# Side-chain changes in a minibinder against a bacterial TetR-type protein

The target is a bacterial HTH tetR-type domain-containing protein: MRADARKNYDHLLAVARDVVTEHGADASMRDIARRADVGLATLFRHFPTREALFEALLRMNVDELIQQAAELETSNPPDEALVSWFRDGVAFVRSYSGICALFATAHADPDSALHASSTALRSAGARLLLRAQAEGTARADIDGVDLFALMSALGWLVGQPGFAPRGDHLFHVITSAILTNRPGNDIKKAT

The starting design is a 63-residue minibinder with three helices: MSSSDEEALRKFRKLVRLAWRILSDNEDFRRFYREAKESGGEDARIIERGIVKAFEFAHSFFL

Predicted structure:
Amino acid sequence: MRADARKNYDHLLAVARDVVTEHGADASMRDIARRADVGLATLFRHFPTREALFEALLRMNVDELIQQAAELETSNPPDEALVSWFRDGVAFVRSYSGICALFATAHADPDSALHASSTALRSAGARLLLRAQAEGTARADIDGVDLFALMSALGWLVGQPGFAPRGDHLFHVITSAILTNRPGNDIKKAT
Amino acid sequence: MSSSDEEALRKFRKLVRLAWRILSDNEDFRRFYREAKESGGEDARIIERGIVKAFEFAHSFFL
């Protein structure tokens, strides 16, 4: 199962991503195997535990957010890069916040790969914010902690069944609270 | 409640207030929140809970 095993691994991970996007931490190994058209034993051969699968998905998504920040930084004005990245971060929180909670102990371990990934993610977001602040397009009195708190609030809210229809409006409201060059912000200018 | 638990709770409240301050400085958010309160209050309570959840998630994963 040499070349076919690699294709099965990638296929299983792609299917698992779709299931987690839909179900978050409630995603089940049996449902993933069924949707991927494989036996449950085949899924466990690639991912020995549910935690191993979730950790792989979590790291893949965190690495994608880090990569997206770097790409946006080189191809967009700082305020547009920050907003576009913030949107992708909100989608991540919506799907993965429950899974992140399962790994709180591993995240706290400074020697873990997950700790390294989350540290790099924090740095990427803070750098996008600093670039927008340096140009005067983001408010100067917030930092990466505030940025991730706001991202987390919106991500949780858009996951609430009765609240989802308000998501686009609230996204606009929250990003206007971060930026200095948008309607509705009472802060006159960053400097 | 132990003294270290009380300090952790105080830090939590401080971060929740900071996020609330950022949003409360924004005229569009103030209007959005007021309208949510006037339409029965359910959405306003969800917004408030979301701010609390934001700190819990951000603290456990991002911070």

The site is largely helical. Binder helix 1 lies against target Asp146, Leu150 and Ile174, helix 2 covers Leu170 and Val173, and helix 3 runs from Phe163 past Ala149 and Ala153 to a mostly hydrophobic pocket around Phe92, Leu121 and Phe148. Target Arg139, Asp141, Arg166 and Asp186 supply salt bridges. Residues numbered above 63 are the target's, and the rest are the binder's unless marked otherwise.

Every structure and every judgement of binding here is computed rather than measured. Each variant is compared with its parent sequence, the best design up to that point.

## Leu18 to Lys, Leu23 to Glu and Phe32 to Arg

Placing charges at positions 18, 23 and 32 is predicted to impair binding. In the parent sequence, Leu18 rests on Asp146, Leu23 on Leu150 and Ile174, and Phe32 among Phe163, Arg166, His169 and Leu170. The variant cannot be placed reliably, so the cost of burying charges is only a plausible explanation.

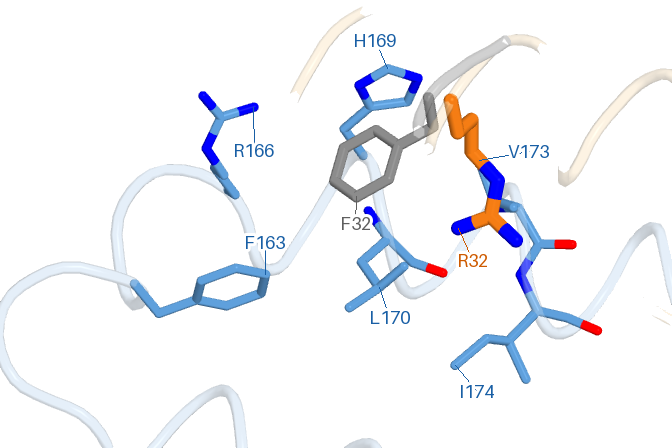
Phe32 to Arg, overlaid on the parent pose near target Phe163 and Leu170, with the old side chain gray, the new one orange and target residues blue. Here and below, any dashes link polar atoms that lie close in one sampled model; the text goes by what most predictions agree on, which may be fewer bonds.

## Leu15 to Ile, Ala19 to Ser and Ala54 to Gly

Together, Ile15, Ser19 and Gly54 are expected to help greatly, and this variant becomes the parent sequence. Ile15 packs against Val145, which leucine only grazed, while position 19 remains in light contact. Gly54 gives up alanine's packing on Ala149 and Ala153, and Ile22 gains Leu150. Removing the methyl group may let the helices settle closer, although no single mutation can be credited.

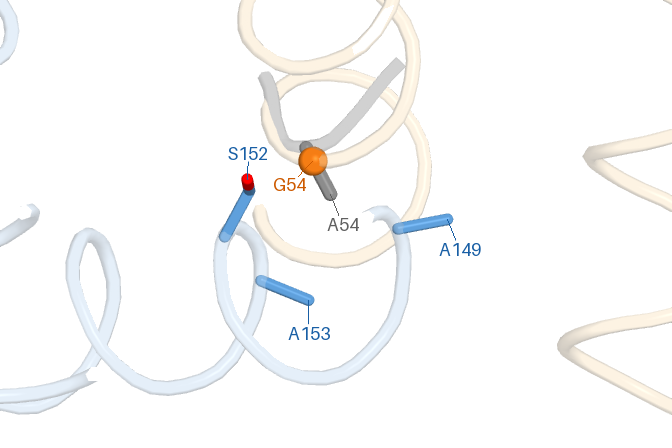
Ala54 to Gly beside target Ala149, Ser152 and Ala153.

## Ser19 to Leu, Ile22 to Arg and Phe32 to Glu

Predicted binding weakens with Leu19, Arg22 and Glu32. Leu19 reaches Leu150, and Arg22 and Glu32 form salt bridges with Asp146 and Arg166 respectively. However, position 22 loses its packing on Ile142, Leu150 and Ala177, and position 32 leaves Phe163. The new ion pairs apparently do not repay the lost nonpolar contact.

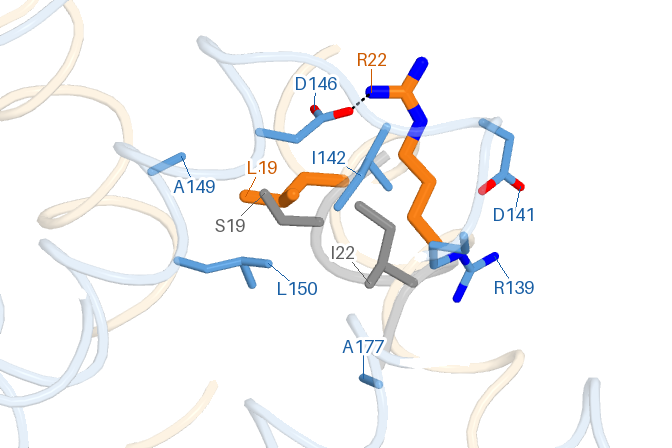
Ile22 to Arg and Ser19 to Leu near target Arg139, Asp146 and Leu150.

## Asp25 to Asn, Phe29 to Val and Gly50 to Ala

These three mutations are expected to hurt severely. Asp25 normally pairs with Arg139, Phe29 covers Val173, and Gly50 skims Ala153, Trp156 and Leu157. No dependable complex emerges, leaving lost charge, reduced packing and crowding at position 50 as possible causes.

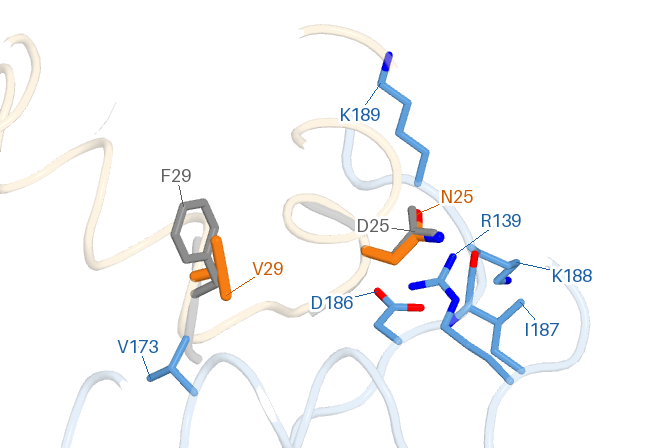
Asp25 to Asn and Phe29 to Val with target Arg139 and Val173.

## Phe57 to Ser and Phe62 to Leu

Replacing these two rings with serine and leucine is predicted to impair binding. Phe57 lies against Val93, Ser97, Cys100 and Ser152, whereas serine only brushes Ser152. Leu62 loosens the packing on Leu121 and Phe148 and loses the backbone hydrogen bond to Arg122. The pocket is probably left underfilled.

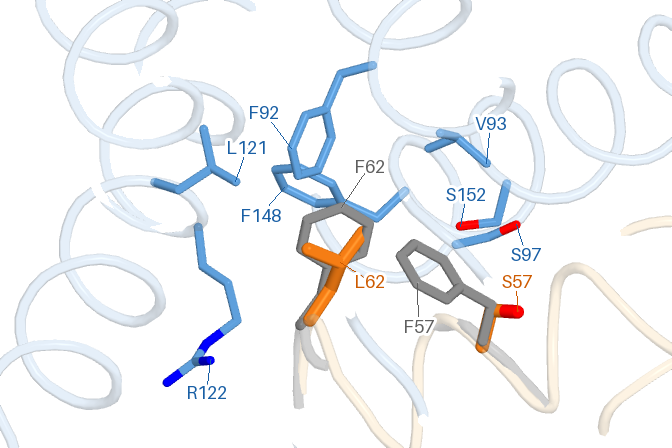
Phe57 to Ser and Phe62 to Leu among target Val93, Leu121, Phe148 and Ser152.

## Asn26 to Thr, Ile46 to Asn and Phe62 to Val

The variant carrying Thr26, Asn46 and Val62 is expected to bind less well. Thr26 keeps Ala177 but drops the hydrogen bonds to Ser176, polar Asn46 scarcely reaches the ring of Phe163, and Val62 retains Phe148 without Leu121. Any of these losses could contribute.

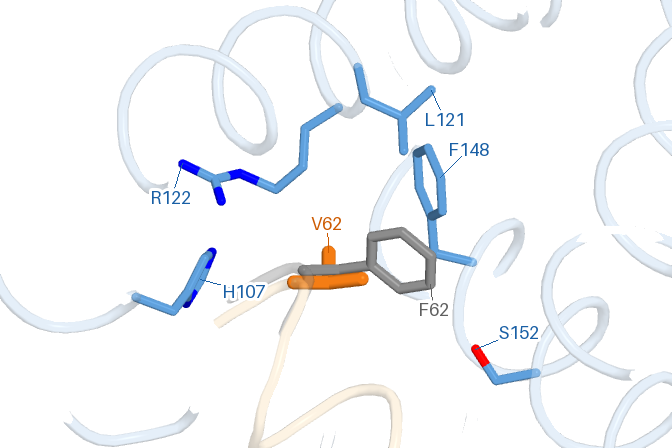
Phe62 to Val near target Leu121, Arg122 and Phe148.

## Arg30 to Lys, Ile46 to Thr and Leu63 to Ser

Introducing Lys30, Thr46 and Ser63 is predicted to impair binding. Lysine preserves the charge of Arg30 but not its salt bridge to Asp186, perhaps because its reach is shorter. Thr46 still meets Phe163, while the small, polar Ser63 abandons Val145.

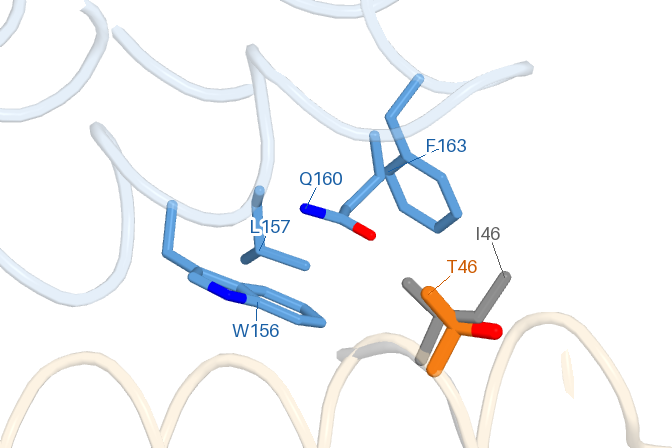
Ile46 to Thr with target Trp156, Gln160 and Phe163.

## Asp43 to Ile and Gly54 to Phe

A large loss of predicted binding follows from Ile43 and Phe54. Isoleucine cannot reproduce the salt bridge from Asp43 to Arg166, and phenylalanine adds a ring where glycine faces Ala149, Ser152 and Ala153. A clash seems likely, but the variant's placement is too uncertain to confirm it.

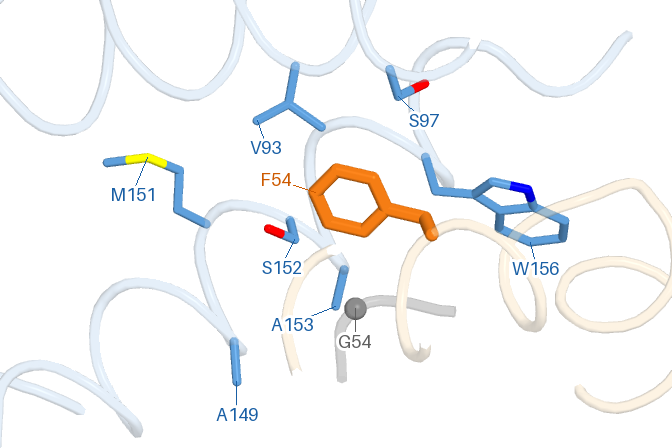
Gly54 to Phe, overlaid on the parent pose beside target Ala149, Ser152 and Ala153.

## Leu23 to Val and Phe57 to Ser

Shortening these side chains to valine and serine is expected to hurt greatly. Val23 no longer reaches Leu150 or Ile174, Ser57 again withdraws from Val93, Ser97 and Cys100, and Asp25 loses its salt bridge. The drop exceeds that of the earlier Ser57 variant, suggesting that Leu23 is an important anchor.

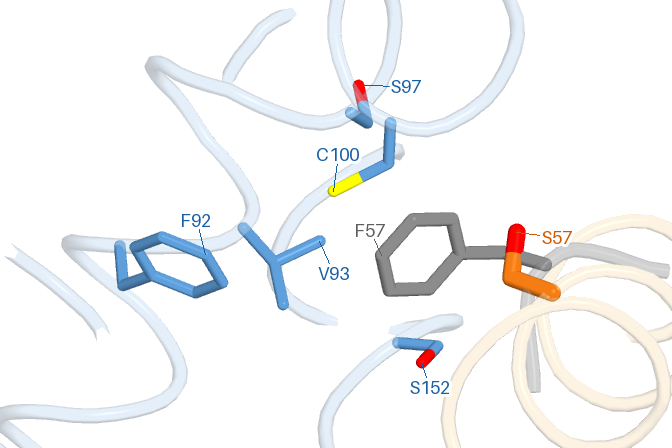
Phe57 to Ser near target Val93, Ser97, Cys100 and Ser152.

## Arg30 to Leu and Leu63 to Met

Leu30 and Met63 are jointly predicted to impair binding. Methionine keeps the contact with Val145, although Ile15 loses it, and leucine cannot pair with Asp186. Both replacements of Arg30 thus break that bridge in poorer variants, which suggests that it matters without isolating it.

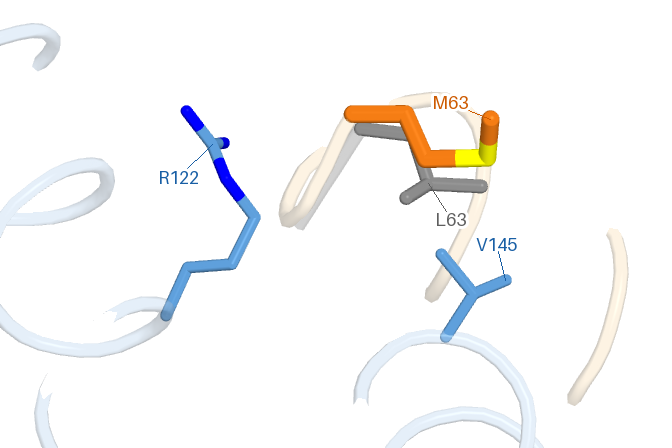
Leu63 to Met with target Arg122 and Val145.

## Arg21 to Leu, Ile46 to Val and Phe61 to Val

Binding is expected to suffer with Leu21, Val46 and Val61. Arg21 has little contact to lose, and Val46 stays on Phe163. The clearest change is at position 61, where valine keeps Cys100 and His107 but misses target Val62, Phe92 and Leu114, presumably lacking the ring's reach.

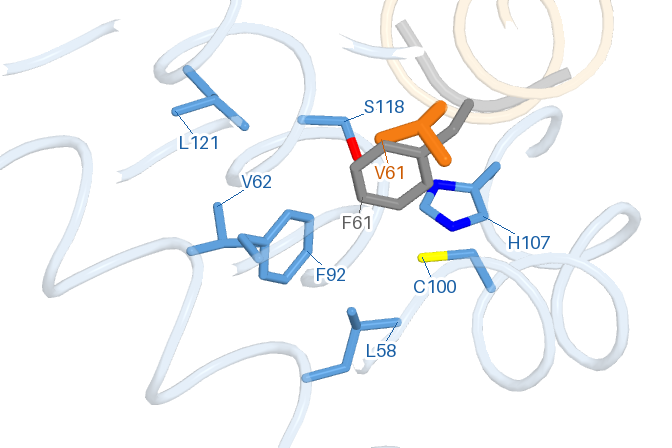
Phe61 to Val among target Val62, Phe92, Cys100 and His107.

## Phe61 to Leu and Phe62 to Tyr

Exchanging the adjacent phenylalanines for leucine and tyrosine is predicted to impair binding. Leu61 trades its predecessor's broad packing for Phe103. Tyr62 leaves Leu121 for Gly144 and Val145, while Leu63 loses Val145. The smaller side chain and added hydroxyl may together unseat the binder's C-terminal end.

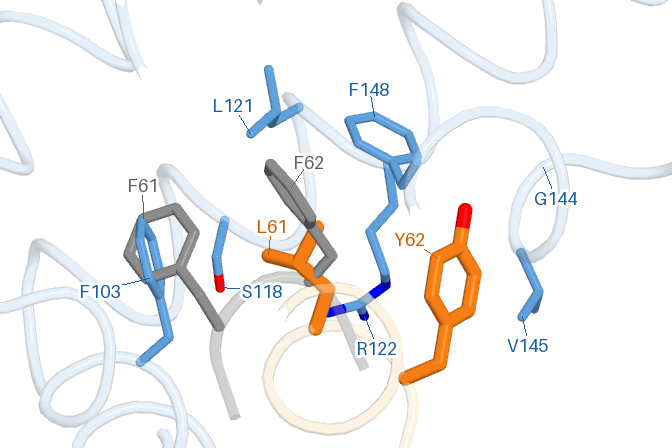
Phe61 to Leu and Phe62 to Tyr near target Phe103, Arg122, Val145 and Phe148.

## Asn26 to Ala and Glu27 to Ile

Ala26 and Ile27 leave predicted binding essentially unchanged, so the parent sequence is retained. Alanine forfeits the hydrogen bonds to Ser176, while isoleucine replaces a like-charge approach to Asp186 with packing. Asp28 also gains a hydrogen bond to His172. These effects may cancel.

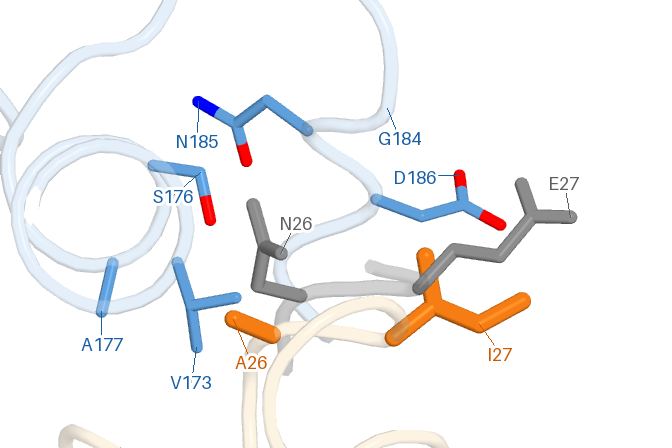
Asn26 to Ala and Glu27 to Ile beside target Ser176, Ala177 and Asp186.

## Asn26 to Gln and Gly54 to Leu

Enlarging these residues to glutamine and leucine is expected to hurt severely. The model finds no trustworthy arrangement, so the fate of the bonds to Ser176 is unknown. Since the Ala26 variant manages without them, and Phe54 also accompanies a steep decline, bulk against Ala149 and Ala153 is the likelier cause.

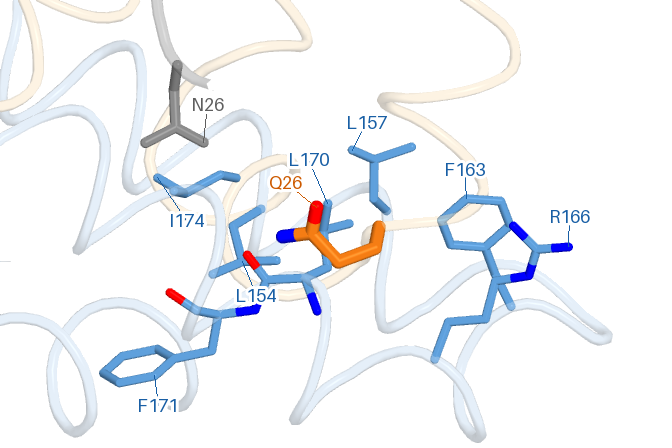
Asn26 to Gln, overlaid on the parent pose, with target Phe163, Leu170 and Ile174.

## Phe32 to Leu and Phe57 to Ile

The pair Leu32 and Ile57 is predicted to improve binding, and both enter the parent sequence. Leu32 keeps only Leu170 from the ring's former partners. Ile57 holds Val93, Ser97 and Ser152 and exchanges Cys100 for Trp156, while Phe62 gains Phe92. Given the earlier charged and polar replacements, both positions appear to need hydrophobicity more than aromaticity.

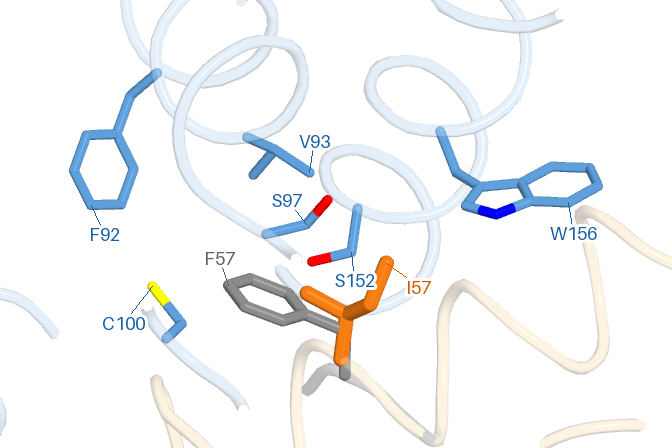
Phe57 to Ile among target Val93, Ser97, Ser152 and Trp156.

## Phe61 to Ala and Phe62 to Glu

Substituting Ala61 and Glu62 is expected to hurt. The two rings engage Phe92, Val93, Cys100, Leu121 and Phe148, among others, whereas alanine merely grazes Ala108 and glutamate finds no stable partner. Ile57 also slips from Val93 and Ser97. Neither a methyl group nor a carboxylate seems suited to this roomy, nonpolar pocket.

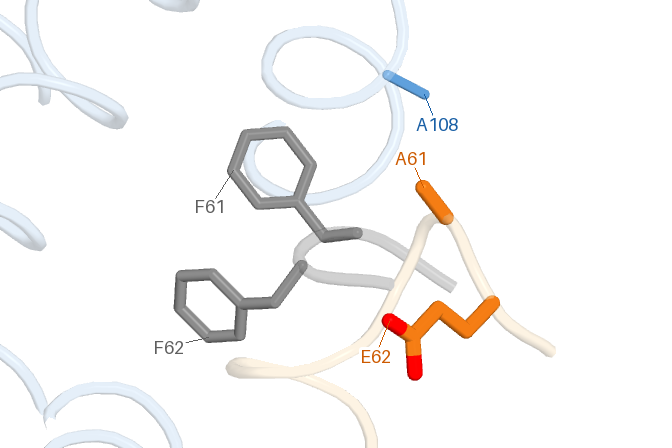
Phe61 to Ala and Phe62 to Glu near target Ala108, with the parent overlaid on the new pose.

## Phe55 to Ala and Leu63 to Phe

Combining Ala55 with Phe63 is predicted to improve binding greatly, and both are kept. Their own contacts do not explain the gain, since position 55 still skims Ala149 and position 63 still rests on Val145. Elsewhere, Leu18 gains Asp146, Ala58 gains Ala149, Phe61 exchanges Leu114 for Leu121, and Ile57 loses Val93 and Trp156, so the binder may sit slightly differently.

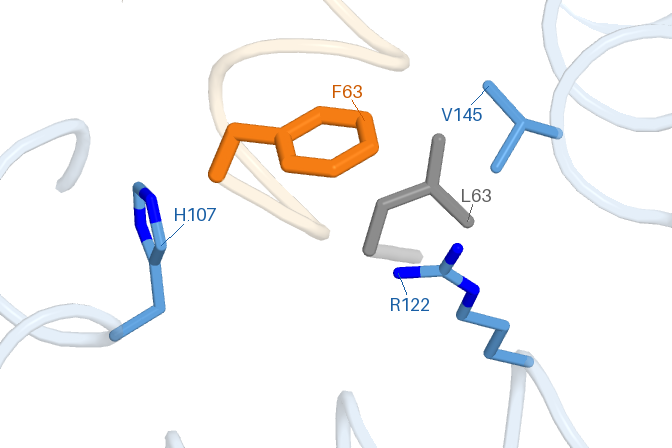
Leu63 to Phe near target His107, Arg122 and Val145, with the parent overlaid on the new pose.

## The combined mutations

The best design overall carries Leu15 to Ile, Ala19 to Ser, Phe32 to Leu, Ala54 to Gly, Phe55 to Ala, Phe57 to Ile and Leu63 to Phe. Its interface is confidently modelled, and it is predicted to bind far better than the starting design.

Its sequence is: MSSSDEEALRKFRKIVRLSWRILSDNEDFRRLYREAKESGGEDARIIERGIVKGAEIAHSFFF

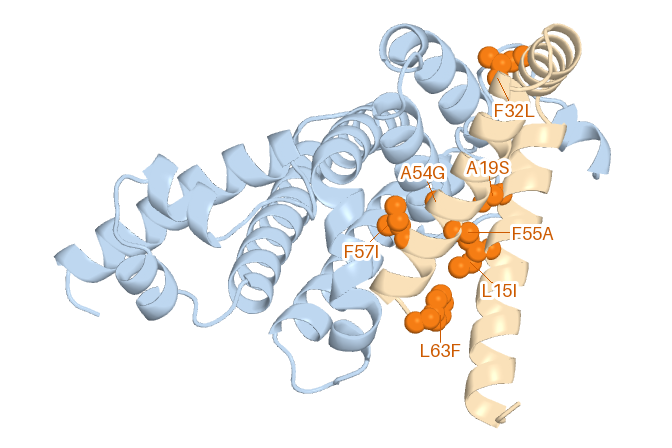
The final complex, with the target pale blue, the binder pale orange and the mutated side chains as orange spheres.

## What the target asks of a binder

Because the mutations come in groups, preferences at single positions are inferences. The predictions favor a hydrophobic core: Ile22 and Leu23 against target Leu150, Phe29 on Val173, Leu32 on Leu170, Ile46 on Phe163, and a sizeable nonpolar residue at 57. Phe61 and Phe62 suit the pocket around Phe92 and Phe148, with Ile15 and Phe63 covering Val145. Small residues are favored where helix 3 crosses Ala149 and Ala153, particularly glycine at 50 and 54.

Around this core, the predictions favor keeping the salt bridges of Asp25, Arg30 and Asp43. They disfavor charges at 22, 23 or 32, bulk at 54, serine at 57, and smaller or more polar replacements for the rings at 61 and 62.